The target is a bacterial SCP2 domain-containing protein.

Target sequence: MKFSFLLYALKIKIQKAAKKSAEFKEHLKEKNFTLVIKTADGKRGRFFTFLNGDVISKKGDDTNANVSLIWKDADSAFKIMASGNNEETMKALQNGILKLEGDAQLALWFTGTIKMMMKA

Starting nanobody, numbered sequentially along its chain: EVQLVESGGGLVQPGGSLRLSCAASDYTSSIRTTGWYRQAPGKGREFVAAITSGGIPLYADSVKGRFTISRDNSKNTVYLQMNSLRAEDTAVYYCAAILRVNPNKPYWGQGTQVTVSS

Predicted structure:
């Protein structure tokens, strides 16, 4: 519940930032791909498709996404993602709480994009 | 090398319907997402609809309930069924695709003109 709401809020924040800042909109045009953030049990997730500076997103999985961020469970995902703490995210990768499948460079771009968006 | 070919544009009266097609001419690259954009004179390209490789449709608010996107994987073709057309839908419609192997830029078709005029 909290995890799904955070993912929805992330979609809204990215869309709003793109409307307010031409610079951010142009940054979004750099990559065209689909990223999924989901739980390992497949019960919760959201995909984000970046296309021509737009972010298009829907609840659910896209098994053909270019990159997937797969959390062991929703509670761990929410705690770590809400913290914004890069060290906790790296620990989650190291201990298997978070798995990355697919193009790691796109995952890094996504993380940098979120940081850029939050810098207001 | 992937080429996208749009077809199905034309002149139609308000309230009418058209079906656009976007065919890929070289299928050796997997298409992950196909979308439609449109560009009216003097404006930038505007998102219309997209369909994921898993078949999940996505729509801009301005076209929800009137347009339906679908895909025929056996023909590598994505369709945009446009119903209840309005004058403000007049634009050049472009197909865009995100490929499995080259995510940096979408591939664009040449465009097909849709004109809604009474």
């Amino acid at each position: 519940m909290k995890f799904s709401f955070l993912l929805y809020a992330l979609k809204i924040k990215i869309q709003k930032a793109a409307k307010k800042s031409a610079e951010f909109k142009e940054h979004l045009k750099e990559k065209n791909f689909t990223l999924v953030i989901k739980t390992a049990d497949g019960k919760r997730g959201r995909f984000f498709t970046f296309l021509n500076g737009d972010v298009i997103s829907k609840k659910g999985d896209d098994t053909n996404a270019n990159v997937s961020l797969i959390w062991k469970d929703a509670d761990s995902a929410f705690k770590i993602m809400a913290s914004g703490n890069n060290e906790e995210t790296m620990k989650a990768l190291q201990n298997g709480i978070l798995k990355l499948e697919g193009d790691a460079q796109l995952a890094l771009w996504f993380t940098g994009t979120i940081k850029m968006m939050m810098k207001a | 090398e992937v080429q996208l070919v749009e077809s199905g544009g034309g002149l139609v009266q308000p309230g009418g319907s058209l079906r656009l097609s976007c065919a890929a001419s070289d299928y050796t690259s997997s298409i992950r997402t196909t979308g439609w954009y449109r560009q009216a004179p003097g404006k930038g390209r505007e998102f219309v609809a997209a369909i994921t490789s898993g078949g999940i449709p996505l729509y801009a608010d301005s076209v929800k309930g009137r347009f339906t996107i679908s895909r025929d994987n056996s023909k590598n073709t994505v369709y945009l069924q446009m119903n209840s057309l309005r004058a403000e839908d007049t634009a050049v419609y472009y197909c865009a695709a995100i490929l499995r192997v080259n995510p940096n830029k979408p591939y664009w078709g040449q465009g097909t003109q849709v004109t809604v005029s009474s």

Every structure and binding outcome described here is computed, not measured.

## Variant 1: I56L

Binder I56, in CDR2, packs against target F47 and K58. Changing it to leucine reduces predicted binding relative to the template, the best design so far. No reliable pose emerges, so it is unclear why such a similar side chain fares worse.

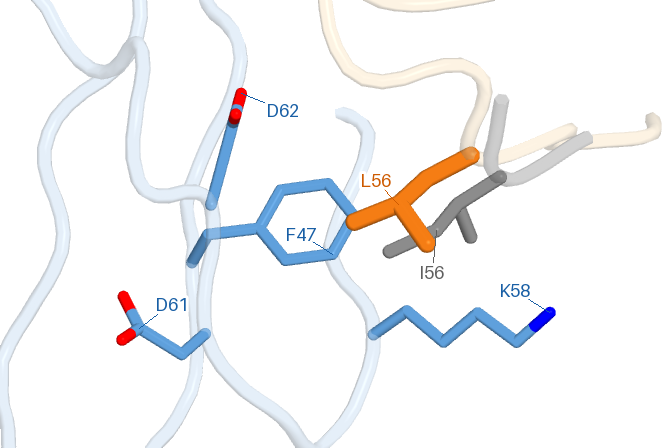
I56L near target F47 and K58, with the old side chain gray, the new one orange and target residues blue. Here and below, any dashes link polar atoms that lie close in one sampled model; the discussion ignores those that don't recur across predictions.

## Variant 2: T33S and N104A

Binder T33, in CDR1, grazes target T34 and T49, while N104, in CDR3, hydrogen-bonds to target K31 and N32. Computed binding goes down, and the pose is uncertain. Alanine cannot form side-chain hydrogen bonds, but either change could be responsible.

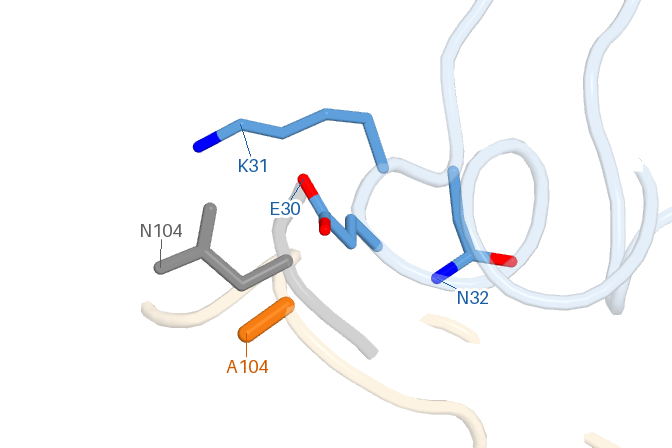
N104A beside target E30, K31 and N32.

## Variant 3: P57I and I98F

The backbone of binder P57 (CDR2) hydrogen-bonds to target K58, and I98 (CDR3) rests on target N32, F33 and L51. The pair is disfavored by the calculation. Phenylalanine may be too bulky here, though there is no dependable structure to check.

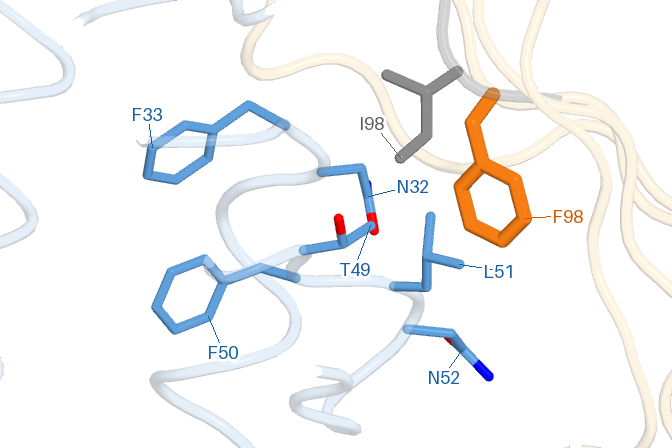
I98F among target N32, F33 and L51.

## Variant 4: I56L and L58K

Binder I56 and L58 both contact target F47 and K58, and L58 also reaches target I56. Predicted affinity decreases sharply, with no trustworthy pose. The loss exceeds that of I56L alone, suggesting that lysine suits this largely hydrophobic patch poorly.

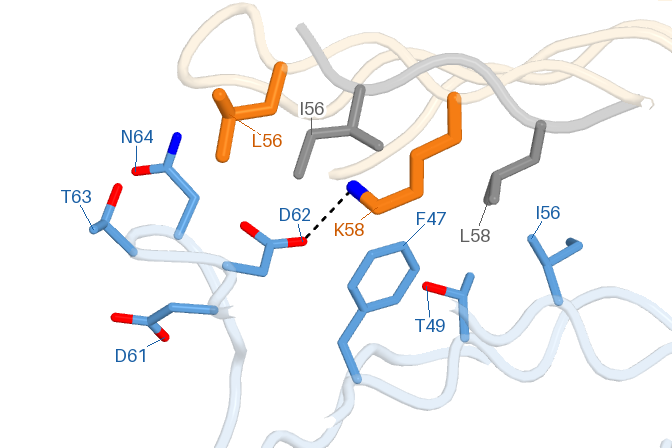
L58K and I56L near target F47 and I56.

## Variant 5: P57E and N104H

Binder P57 hydrogen-bonds to target K58, and N104 to target K31 and N32. Together the changes are predicted to diminish binding. Glutamate might seem a natural partner for the nearby lysine, but the model is too uncertain to show a salt bridge or separate the two effects.

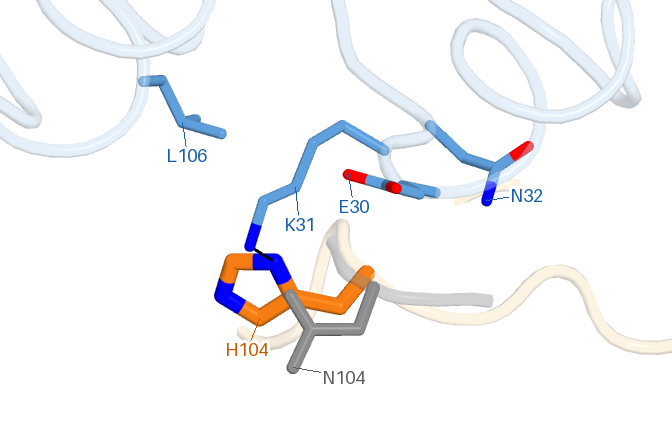
N104H beside target K31 and N32.

## Variant 6: T52P and P103G

Binder T52 (CDR2) packs against target F47. P103 (CDR3) touches target L106 and shares a backbone hydrogen bond with target N32. Computed binding goes down, and the nanobody cannot be placed reliably. Adding one proline and removing another could disturb both loops.

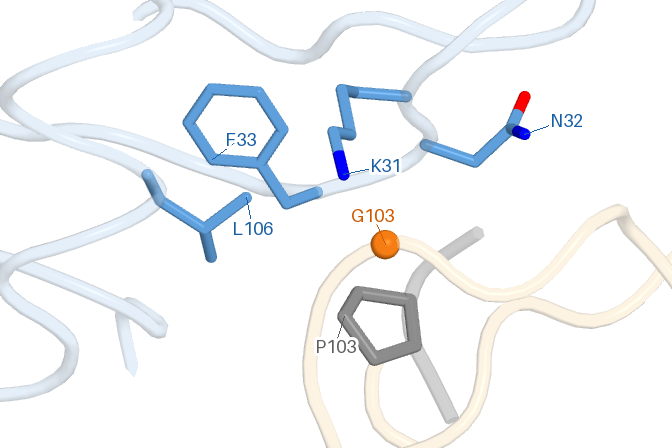
P103G near target N32 and L106.

## Variant 7: P57Q and K105G

Binder P57 bonds to target K58 through its backbone, while K105 (CDR3) only brushes target N32. Predicted binding is essentially unchanged, so the starting design remains the template. Q57 keeps the K58 bond, which needs no particular side chain, and G105 adds a backbone hydrogen bond to N32 without evident net benefit.

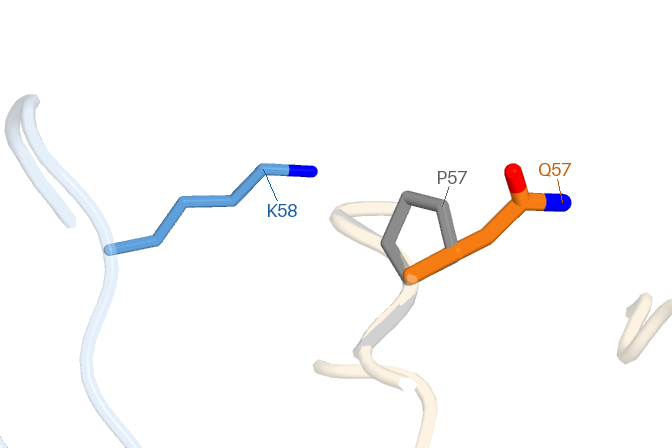
P57Q beside target K58.

## Variant 8: P57V and P106D

Alongside the P57 change at target K58, this variant replaces binder P106 (CDR3), which lies against target N32 and L51. Predicted affinity decreases. The pose is unresolved, but a charge next to leucine could be costly, as could losing either proline.

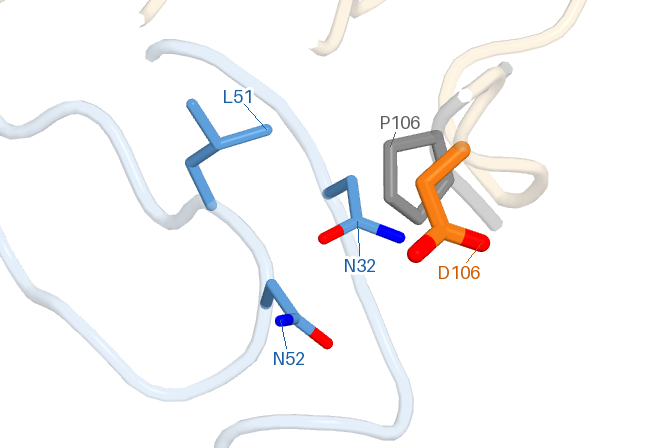
P106D near target N32, L51 and N52.

## Variant 9: R32Q and T33V

Binder R32 (CDR1) packs against target N64 and N66 and hydrogen-bonds to the N64 backbone. T33 hardly reaches target T34 and T49. The pair is favored by the calculation and becomes the template.

Q32 keeps the backbone bond and the N66 contact, V33 packs against T49, and binder R100 gains a hydrogen bond to the N64 backbone. Binder I98 loses target F33, and P106 loses target L51. Valine's methyl group, replacing a hydroxyl, may fit T49 better, though the gain cannot be assigned to one change.

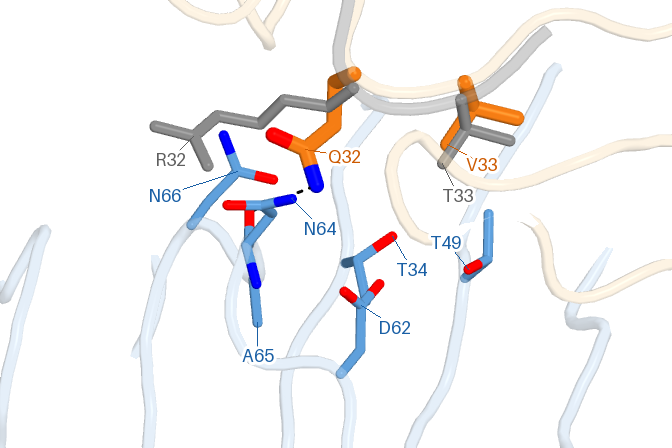
R32Q and T33V near target T34, T49, N64 and N66.

## Variant 10: V33S and P103Q

Binder V33 rests on target T49, and P103 contacts target N32 and L106. Predicted binding is reduced. S33 merely skims target T34. Q103 gains contacts with N32 but leaves L106, while binder S53 and N104 lose hydrogen bonds to target N64 and N32, respectively. The lost packing and bonds probably outweigh the additions.

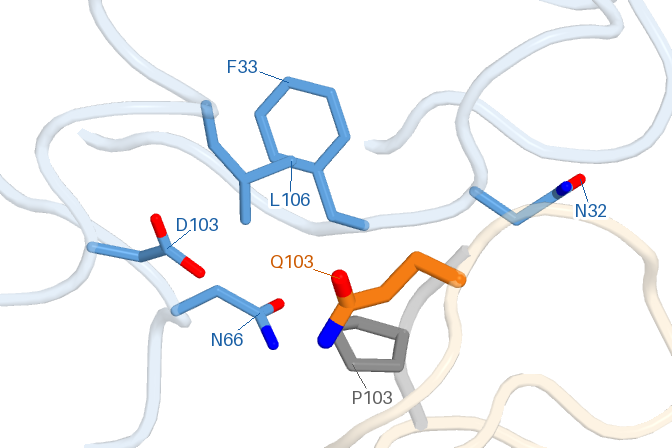
P103Q near target N32, F33 and L106.

## Variant 11: R100T

Binder R100, in CDR3, lies against target N64 and hydrogen-bonds to its backbone. Threonine is predicted to diminish binding. It makes a backbone hydrogen bond to target N66 instead, and binder P103 replaces Q32 in packing against N66. Threonine is probably too short to reach N64 as arginine does.

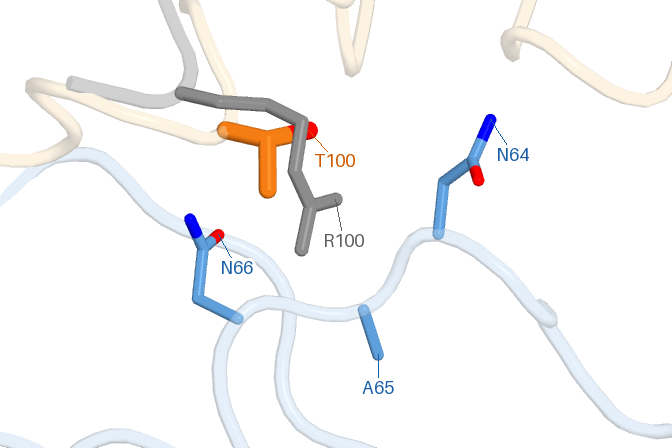
R100T beside target N64, A65 and N66.

## Variant 12: T52N and I56L

Binder T52 and I56 both pack against target F47. Computed binding goes up substantially, and both changes enter the template.

Binder N52 hydrogen-bonds to target D62, while L56 contacts both F47 and D62. Binder Q32 and R100 gain hydrogen bonds to target T34 and N66, respectively. Binder P57 loses its bond to target K58, and I98 and P106 lose packing against target L51 and N32, respectively.

An amide is a good donor for aspartate, so the D62 bond plausibly helps. I56L alone was disfavored in the starting design, so its effect may depend on its neighbors, and T52N is not tested separately.

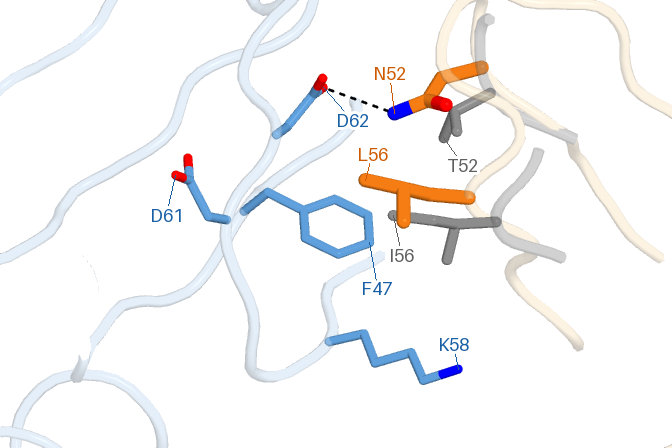
I56L and T52N near target F47 and D62.

## Variant 13: R100K and P103I

Binder R100 hydrogen-bonds to target N64 and N66, and P103 pairs its backbone with that of target N32. Predicted affinity decreases steeply. K100 keeps only the N66 bond, and I103 touches target L106 but loses the N32 bond. Although binder P106 regains packing, the two missing hydrogen bonds likely matter more.

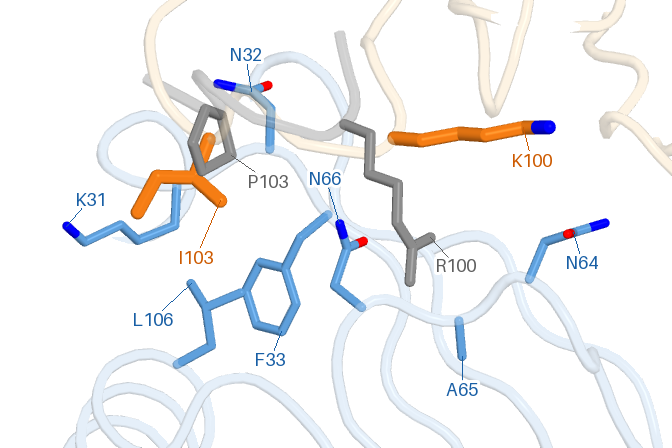
P103I and R100K near target N32, N64, N66 and L106.

## Variant 14: L58I and N104Q

Binder L58 covers target F47, I56, S57 and K58, and the N104 backbone hydrogen-bonds to target N32. These conservative changes are strongly disfavored by the calculation. Both new residues keep the same partners. Binder L56 loses target D62, but other contacts appear, so the contacts do not explain so large a drop.

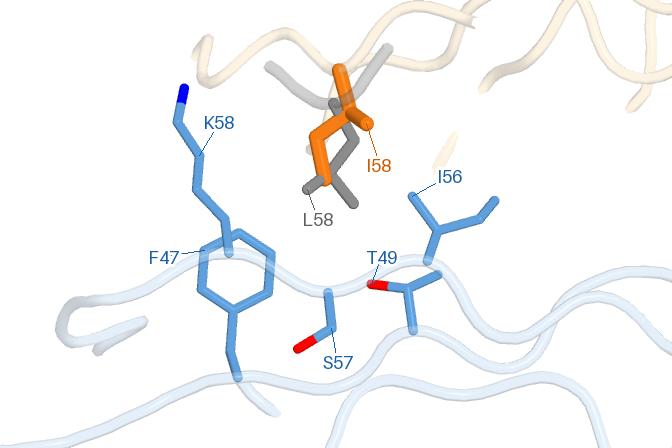
L58I against target F47, I56, S57 and K58.

## Variant 15: P106R

In the template, binder P106 sits at the fringe of target N32, L51 and N52. With arginine, predicted binding is greatly reduced, and no credible pose remains. A long, charged side chain may not fit beside L51.

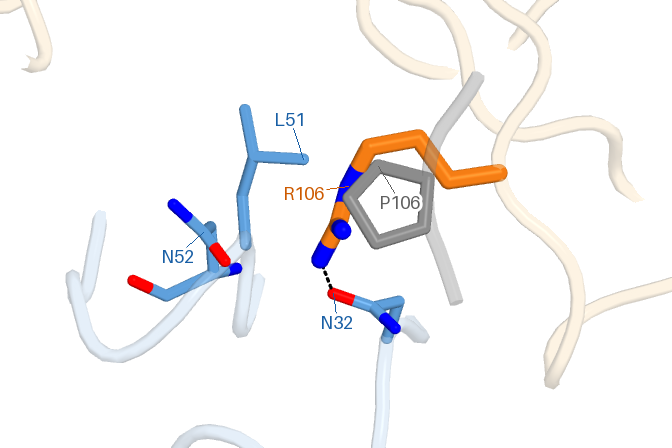
P106R near target N32, L51 and N52.

## Variant 16: P106V

The same loosely contacting binder proline now becomes valine. This change is predicted to boost binding and joins the template. V106 packs against all three target residues, N32, L51 and N52, and a backbone hydrogen bond to N32 shifts from binder N104 to P103. A compact hydrophobic group seems to fill this space, consistent with the poorer showing of the variants carrying arginine or aspartate.

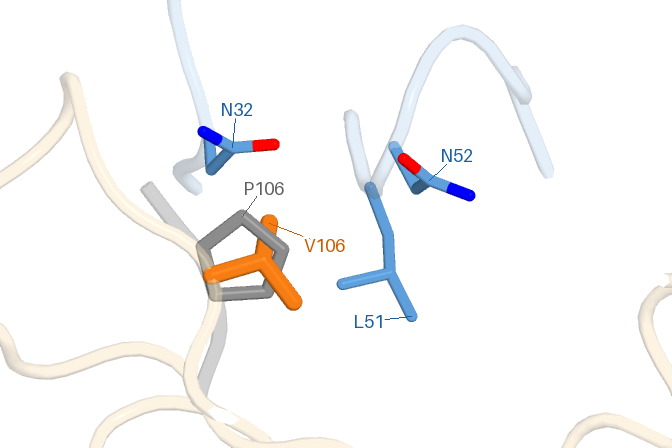
P106V near target N32, L51 and N52.

## Variant 17: Q32E and P57V

Binder Q32 hydrogen-bonds to target T34, N66 and the N64 backbone, whereas P57 now scarcely meets target K58. Computed binding goes down sharply, leaving the pose uncertain. Glutamate lacks glutamine's hydrogen-bond donor and brings negative charge near target D62, but P57V may also contribute.

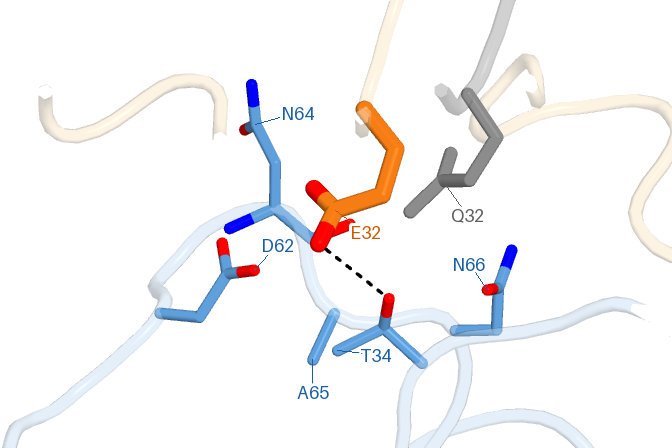
Q32E near target T34, D62, N64 and N66.

## What the target wants

The best design is variant 16, carrying R32Q, T33V, T52N, I56L and P106V. Its modelled interface is confident, and its predicted binding is greatly improved over the start.

Final sequence: EVQLVESGGGLVQPGGSLRLSCAASDYTSSIQVTGWYRQAPGKGREFVAAINSGGLPLYADSVKGRFTISRDNSKNTVYLQMNSLRAEDTAVYYCAAILRVNPNKVYWGQGTQVTVSS

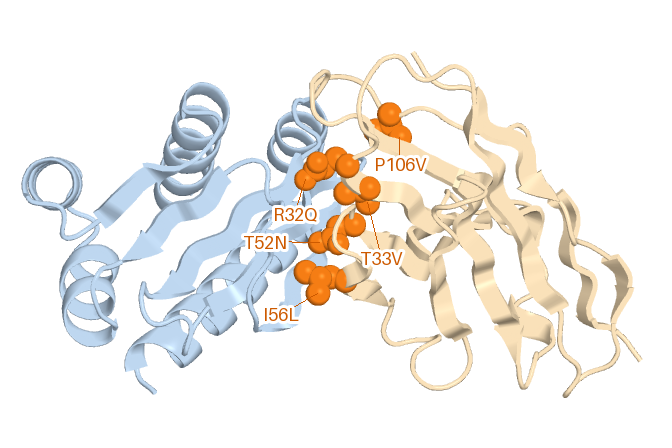
The final complex, with the target pale blue, the binder pale orange and changed side chains as orange spheres.

The predictions favor hydrogen-bond donors facing the target loop from D62 to N66: binder Q32, N52, S53 and R100. On the target's strands they favor aliphatic side chains, with binder V33 on T49, L56 and L58 on F47, and V106 on L51. Binder I98 packs against target N32 and F33, and the P103 backbone bonds to N32. Binder framework residues Y37, F47 and W108, never varied, contact target L51 and D54, I56, and N52, respectively.

The predictions argue against charge at binder positions 58 and 106, glutamate at 32, serine at 33, and replacing R100 or P103. Much of this evidence comes from paired changes, so individual effects remain tentative.